# Editing a nanobody against flagellar FliJ

The target is the flagellar FliJ protein: MTKPRDIFQRLALREKMTVMARAETIRTLDDEHKKISNIGDKLTEMADNTRPHPGLTSMMSLRAAQHYGGKISEQLKVIEQRMSFLEDEINEERFTLGTALNRQNRAEEKSRQYQLTKREEKQEKAETDIPRAHHPKG

The starting nanobody, numbered sequentially rather than by an antibody scheme: DVQLVESGGGVVQPGGSLRLSCVASGYTFGIHRMGWYRQAPGKEREKVAHINIYGSTAYADSAKGRFTISRDESKNTVYLQMNSLRPEDTAAYYCRAANRADWKIYWGQGTLVTVSS

Predicted complex (target, then binder):
Amino acid sequence: MTKPRDIFQRLALREKMTVMARAETIRTLDDEHKKISNIGDKLTEMADNTRPHPGLTSMMSLRAAQHYGGKISEQLKVIEQRMSFLEDEINEERFTLGTALNRQNRAEEKSRQYQLTKREEKQEKAETDIPRAHHPKG
Amino acid sequence: DVQLVESGGGVVQPGGSLRLSCVASGYTFGIHRMGWYRQAPGKEREKVAHINIYGSTAYADSAKGRFTISRDESKNTVYLQMNSLRPEDTAAYYCRAANRADWKIYWGQGTLVTVSS
């Protein structure tokens, strides 16, 4: 091992790739959550459209409305469970992203410190190589 | 349905180590993430660590460098190796699994860890 490497710069890059991957996963989960939410909104609209209209209402119309609303209510419960699951998973991915971002920031700070040390070593070597001026007086 | 059973808790002195295990059974095919949470008396439950089916891990700051989450080759068991334990690590430790096949979050019953001199 003859040359030091900036291992903190390499660590920072690895954490940056993790941040990018977690952000992409969060985007995908957000998109899935939105699609499921839209299905839920549609089912809610359908449930509102099954309410009896003011005026003459037969017992058959009431029973049909209750059956159709019950089917929609069952599907809405499934939708709500899936949305809750996705929300929890999004929160877990945000935790992972935050942890990786903190590691990236810490590694970038250490890389700056390492680069400053290398610059100081290079300056010291340059100063050592400068010939001393001849002192004419003694 | 999935059942999670934790084990490995106990009483240790500060600086000691414990290894917690969580065994998942039942409909485990869709489990894609497992992890550990803890709850100390009078405090809210907090995340400690998790691991996904690809081996990617994340740790809370309080656990980083002292705790290691891992899973065995069967992918139905996860471990939390806890080293350099401190009195503030005293808590009930709970296993959590996220199952994408049934869209459910599962919790274990908890295992008690006490760190005291």
């Amino acid at each position: 091992m003859t040359k030091p490497r900036d291992i903190f710069q390499r660590l920072a890059l690895r954490e940056k790739m993790t941040v990018m991957a977690r952000a992409e996963t969060i985007r995908t989960l957000d998109d899935e959550h939105k699609k499921i939410s839209n299905i839920g909104d549609k089912l809610t609209e359908m449930a509102d459209n099954t309410r009896p209209h003011p005026g003459l209402t037969s017992m058959m119309s009431l029973r049909a409305a209750q059956h159709y609303g019950g089917k929609i209510s069952e599907q809405l419960k499934v939708i709500e469970q899936r949305m809750s699951f996705l929300e929890d998973e999004i929160n877990e991915e945000r935790f992972t992203l935050g942890t990786a971002l903190n590691r990236q920031n810490r590694a970038e700070e250490k890389s700056r410190q390492y680069q400053l040390t290398k610059r100081e070593e290079k300056q010291e070597k340059a100063e050592t190589d400068i010939p001393r001026a001849h002192h004419p007086k003694g | 349905d999935v059942q999670l059973v934790e084990s490995g808790g106990g009483v240790v002195q500060p600086g000691g180590s414990l290894r917690l295990s969580c065994v998942a059974s039942g409909y485990t095919f869709g489990i894609h993430r497992m992890g550990w949470y803890r709850q100390a008396p009078g405090k809210e439950r907090e995340k400690v660590a998790h691991i996904n089916i690809y081996g990617s891990t994340a740790y809370a700051d309080s656990a980083k460098g002292r705790f290691t989450i891992s899973r065995d080759e069967s992918k139905n068991t996860v471990y939390l190796q806890m080293n350099s334990l401190r009195p503030e690590d005293t808590a009930a430790y709970y296993c959590r699994a996220a199952n994408r096949a049934d869209w459910k979050i599962y919790w274990g019953q908890g295992t008690l860890v006490t760190v005291s001199s």

All structures and outcomes described here are computed predictions, and none has been measured in an experiment.

## 1. R96A

What happens when an arginine at the base of the binder's CDR3 shrinks to alanine?

R96A is predicted to weaken binding greatly, so the starting design remains the template. The arginine only grazes target D88, E89 and E92, yet the alanine variant cannot be placed reliably. A positive charge facing this acidic patch may matter even without close contact.

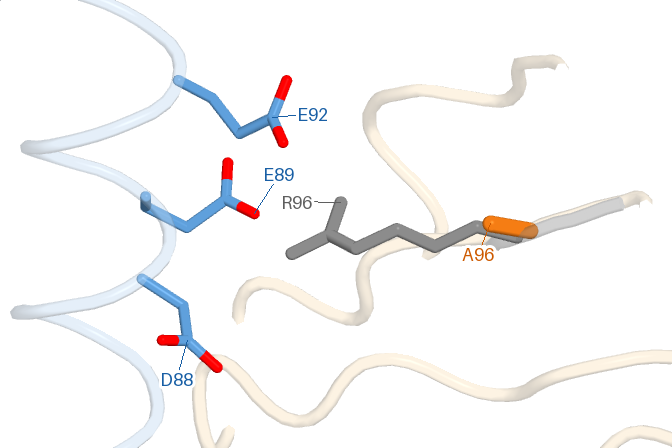
R96A is overlaid on the template's pose near target D88, E89 and E92, with the old side chain gray, the new one orange and target residues blue. Only one of the repeated predictions is pictured each time, with dashes for its possible hydrogen bonds; the text follows the consensus of the predictions, so the two can differ.

## 2. R100P

How does proline fare in the middle of CDR3?

R100P is expected to hurt and is dropped. The arginine rests against target F85, whereas the variant has no dependable pose. Lost packing, lost charge or a constrained backbone could each contribute.

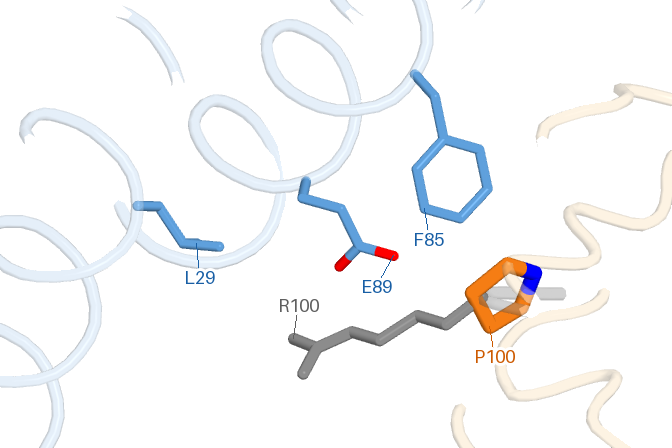
R100P is shown with target L29, F85 and E89.

## 3. H32N

What follows from exchanging a CDR1 histidine for asparagine?

Predicted binding is improved, and the H32N variant becomes the template. The histidine lies against target E89 and hydrogen-bonds to it, while the asparagine makes no consistent contact here. These contacts do not explain the gain.

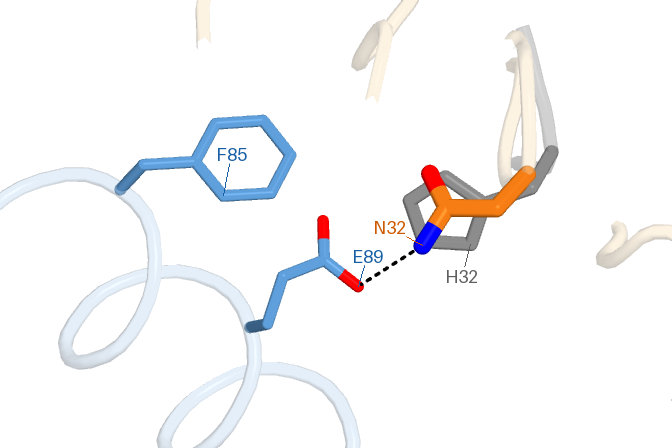
H32N is shown with target F85 and E89.

## 4. R100L

What does leucine do at CDR3 position 100?

R100L is predicted to weaken binding sharply and is discarded. In the current template, the arginine forms a salt bridge with target E32 as well as touching F85. Leucine yields no reliable pose, suggesting that a hydrophobic side chain cannot stand in for the charged one.

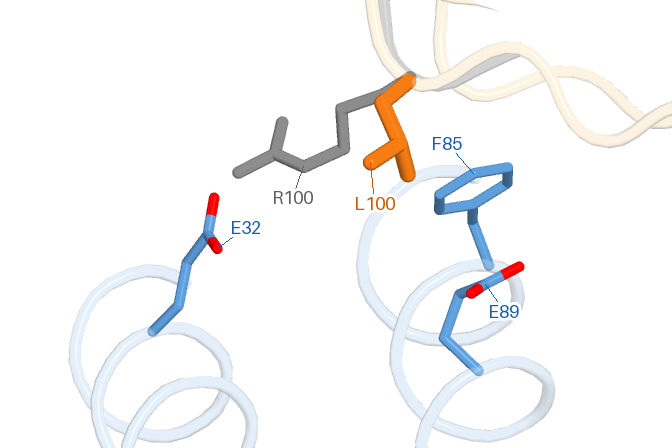
R100L is overlaid on the template's pose near target E32, F85 and E89.

## 5. N99D/R100T

How does CDR3 respond to an aspartate and a threonine side by side?

With N99D/R100T, predicted binding is greatly reduced, and the template stays. Binder N99 only brushes target F85, while binder R100 contacts both F85 and E32. The variant cannot be positioned with confidence. A more negative loop probably suits this acidic surface poorly, though the two edits' effects cannot be separated.

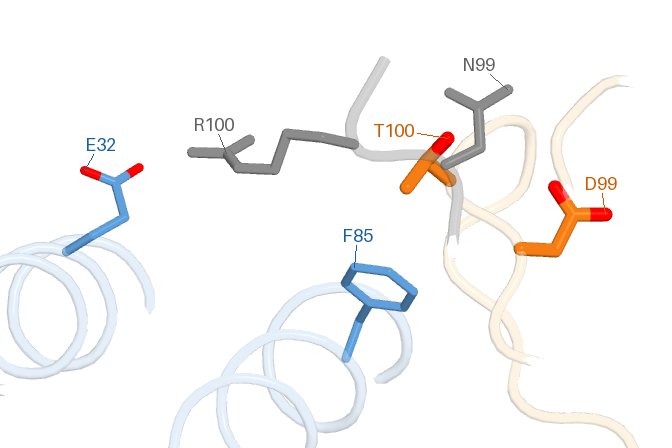
N99D/R100T is shown with target E32 and F85.

## 6. H50N

What is the effect of replacing the CDR2 histidine with asparagine?

H50N is predicted to strengthen binding and is carried forward. Histidine hydrogen-bonds to target E92 and T96, and asparagine keeps only the E92 bond. However, binder framework residue K47 gains a hydrogen bond to target N91 and packs against E92. The smaller side chain may let this lysine settle closer to the helix.

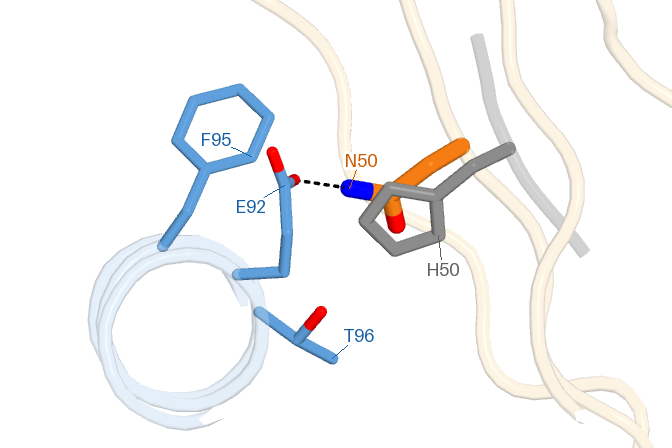
H50N is shown with target E92, F95 and T96.

## 7. Y54E/Y59G

What if two CDR2 tyrosines become glutamate and glycine?

Y54E/Y59G is expected to help, and both edits enter the template. Binder Y54 scarcely reaches target R22, whereas E54 forms a salt bridge with it. Binder Y59 skims target F95 and T99, whereas G59 makes a backbone hydrogen bond to T99. Binder K47 also gains a bond to the backbone of target N91. Charge pairing and a closer backbone approach are both plausible causes, but neither edit can be credited alone.

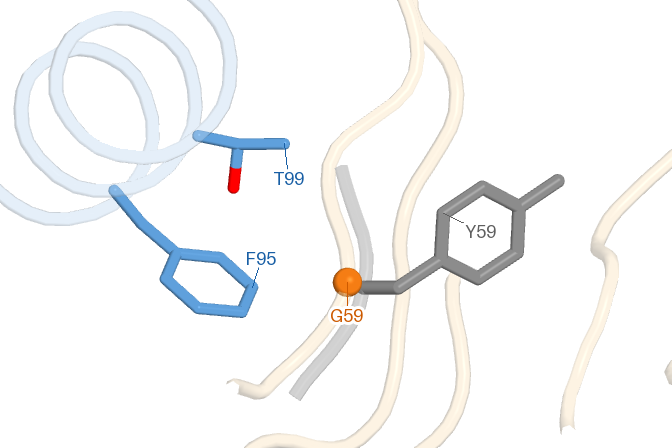
Y59G is shown with target F95 and T99.

## 8. R96W/I105V

How do a bulky aromatic and a shorter aliphatic residue fare together in CDR3?

R96W/I105V is expected to hurt badly and is not kept. In this template, binder R96 lies against target E92 and forms a salt bridge with it; tryptophan holds no stable contact. Valine preserves isoleucine's packing with target F85. Binder N32, which now hydrogen-bonds to target E89, loses that bond, and binder K47 loses both bonds to target N91. The missing arginine is a likely cause, given R96A, although valine may contribute.

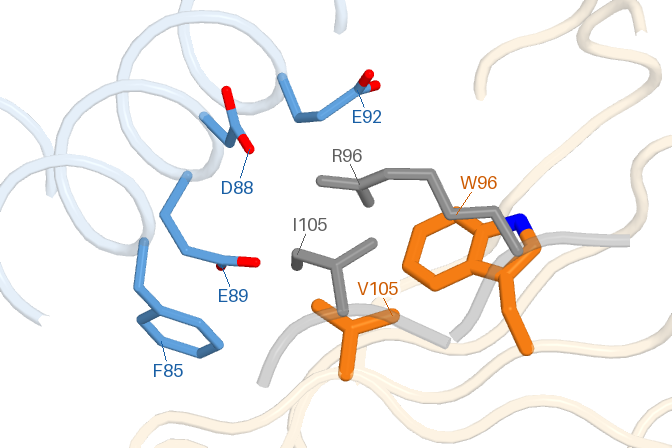
R96W/I105V is shown with target F85, D88, E89 and E92.

## 9. N50H/K104R

What happens when histidine returns to CDR2 and a CDR3 lysine becomes arginine?

Predicted binding is reduced by N50H/K104R, so the template stands. Histidine adds packing with target E92 and regains the T96 bond, while either residue at binder position 104 only grazes target Q81 and F85. Binder R33 trades its salt bridge with target E93 for ones with D88 and E92, and binder K47 loses its bonds to target N91. Histidine's extra contacts may come at its neighbours' expense.

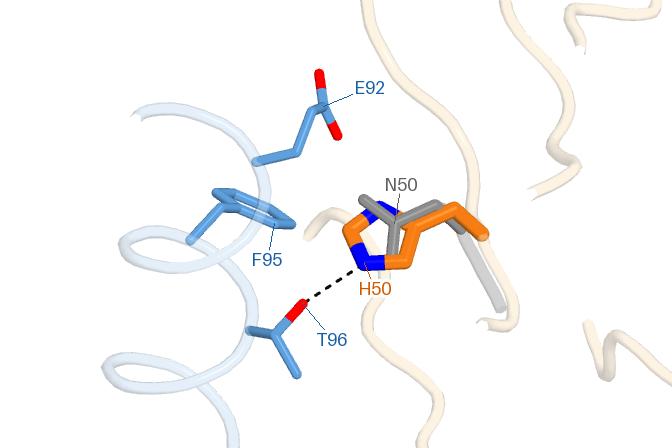
N50H is shown with target E92, F95 and T96.

## 10. R96N

What does a neutral polar residue do at the base of CDR3?

R96N is predicted to weaken binding and is set aside. The salt bridge to target E92 disappears, and asparagine finds no lasting partner. Binder R33 also loses target E93, and binder K47 its bonds to target N91. Small, aromatic and polar replacements all fall short, pointing to a need for arginine's charge and reach.

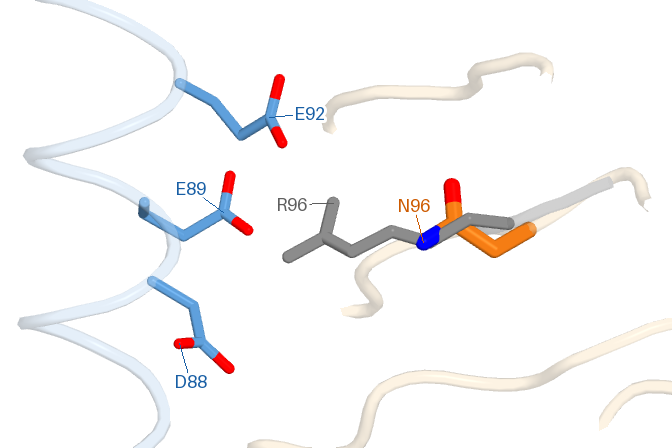
R96N is shown with target D88, E89 and E92.

## 11. R33A

How does trimming the CDR1 arginine to alanine affect the design?

With R33A, predicted binding is reduced, so the arginine stays. It forms salt bridges with target E89 and E93 and lies along E92, none of which alanine maintains. Hydrogen bonds from binder N32 and K47 also vanish. This acidic stretch of helix appears to favor several positive partners.

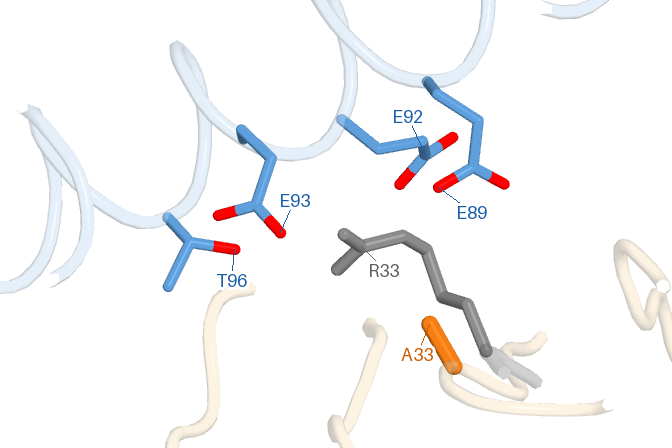
R33A is shown with target E89, E92, E93 and T96.

## 12. W103Q

What comes of swapping the CDR3 tryptophan for glutamine?

W103Q is predicted to weaken binding severely and is rejected. Tryptophan nestles among target I36, R82, F85 and L86, and its backbone hydrogen-bonds to Q81. Glutamine bonds to target R82 but packs only against F85. A narrow polar side chain probably cannot replace the broad ring on this largely hydrophobic patch.

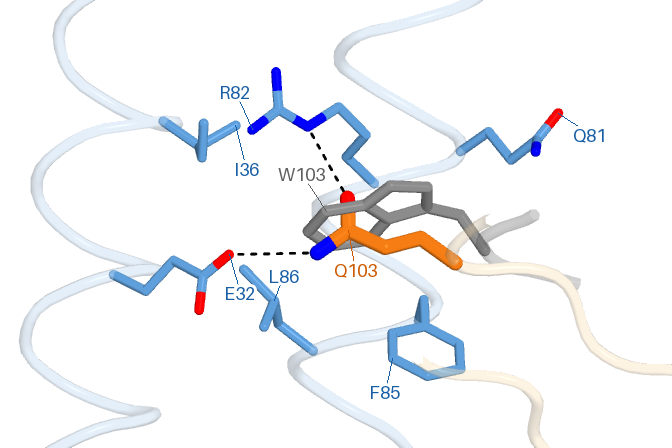
W103Q is shown with target E32, I36, Q81, R82, F85 and L86.

## 13. N99S/K104E

How does CDR3 take a serine together with a charge reversal?

Predicted binding is essentially unchanged by N99S/K104E, and the template is retained. Serine, like asparagine, only brushes target F85. Glutamate hydrogen-bonds to target Q81, which lysine hardly reaches. Both binder positions seem peripheral.

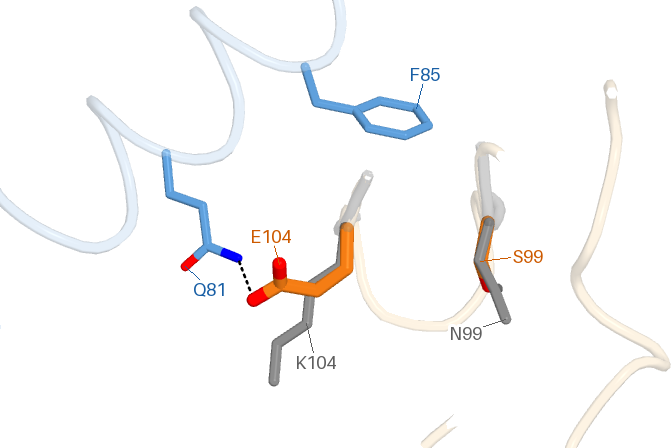
N99S/K104E is shown with target Q81 and F85.

## 14. K104S

What if that CDR3 lysine becomes serine instead?

K104S is expected to make little difference and is not adopted. A hydrogen bond to target Q81 replaces glancing contact with Q81 and F85. At the rim of an interface, such a bond may merely replace one to water.

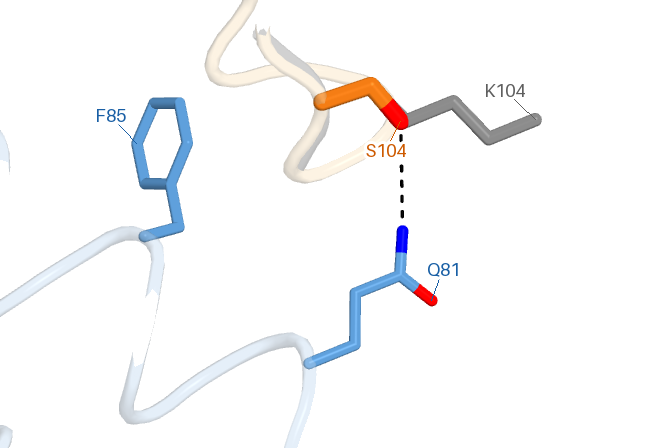
K104S is shown with target Q81 and F85.

## 15. N32K/A58N

What results from a lysine in CDR1 and an asparagine in CDR2?

N32K/A58N is expected to hurt, and neither edit is kept. Lysine loses the hydrogen bond from binder N32 to target E89. Binder A58 sits against target F95 and T96; asparagine keeps the F95 contact and hydrogen-bonds to E92 and T96. Despite some gains elsewhere, binder R33, Y37 and K47 each lose a polar contact. The new bonds may disturb the existing network, but either edit could be responsible.

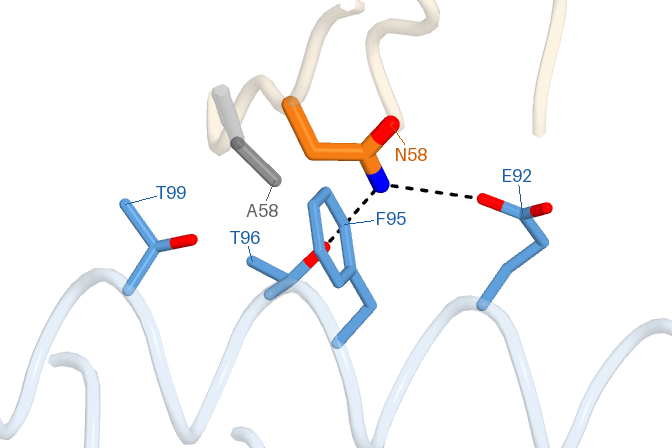
A58N is shown with target E92, F95, T96 and T99.

## 16. K104R

What does arginine at CDR3 position 104 do on its own?

K104R leaves predicted binding about the same, so the template stays. Both side chains only skim target Q81 and F85. This suggests that N50H accounts for the decline with N50H/K104R.

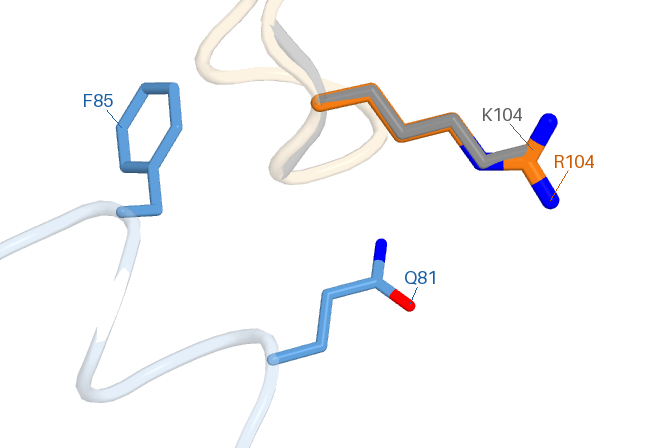
K104R is shown with target Q81 and F85.

## 17. N99D/R100E

How do two adjacent acidic residues fare in CDR3?

Predicted binding is reduced with N99D/R100E, which is dropped. Binder position 99 stays marginal, and glutamate still touches target F85 but loses arginine's salt bridge to E32. Binder W103 loses contact with target I36 and its bond to Q81, and binder N32 its bond to target E89. Every replacement tried for R100 removes its positive charge, a likely common cause, though the contacts do not explain why this pair costs less than N99D/R100T.

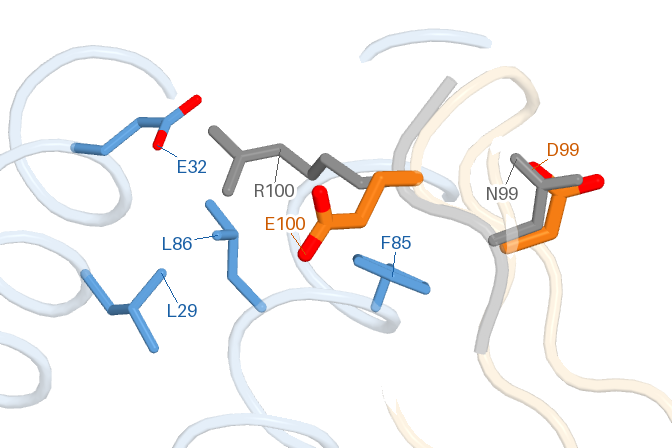
N99D/R100E is shown with target L29, E32, F85 and L86.

## The resulting design and what FliJ wants

The best design carries H32N/H50N/Y54E/Y59G: DVQLVESGGGVVQPGGSLRLSCVASGYTFGINRMGWYRQAPGKEREKVANINIEGSTAGADSAKGRFTISRDESKNTVYLQMNSLRPEDTAAYYCRAANRADWKIYWGQGTLVTVSS

Its predicted binding is greatly improved over the start, and its interface is modelled with moderate confidence.

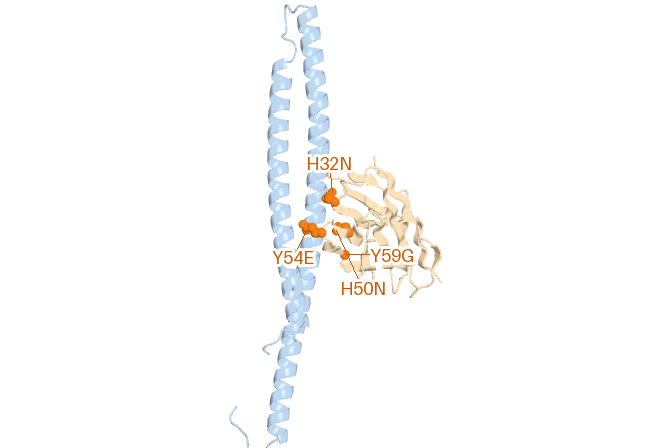
The whole final complex shows the target in pale blue, the binder in pale orange and the side chains that differ from the start as orange spheres.

The predictions favor long, positive side chains facing the target's acidic helical surface: binder R33 with target E89 and E93, binder K47 and R96 with target E92, and binder R100 with target E32. They also favor a large aromatic at binder position 103, covering target I36, R82, F85 and L86, with binder A98 and I105 adding packing against target F85.

Asparagine is preferred to histidine at binder positions 32 and 50. Binder E54 and G59 are favored as a pair, reaching target R22 and T99. Binder position 104 tolerates positive, negative and neutral side chains.

The predictions argue against removing the interface arginines, making binder W103 polar, or combining larger residues at binder positions 32 and 58. An added hydrogen bond is not enough to improve predicted binding, especially when the network around target E89, N91, E92 and E93 loses bonds in exchange.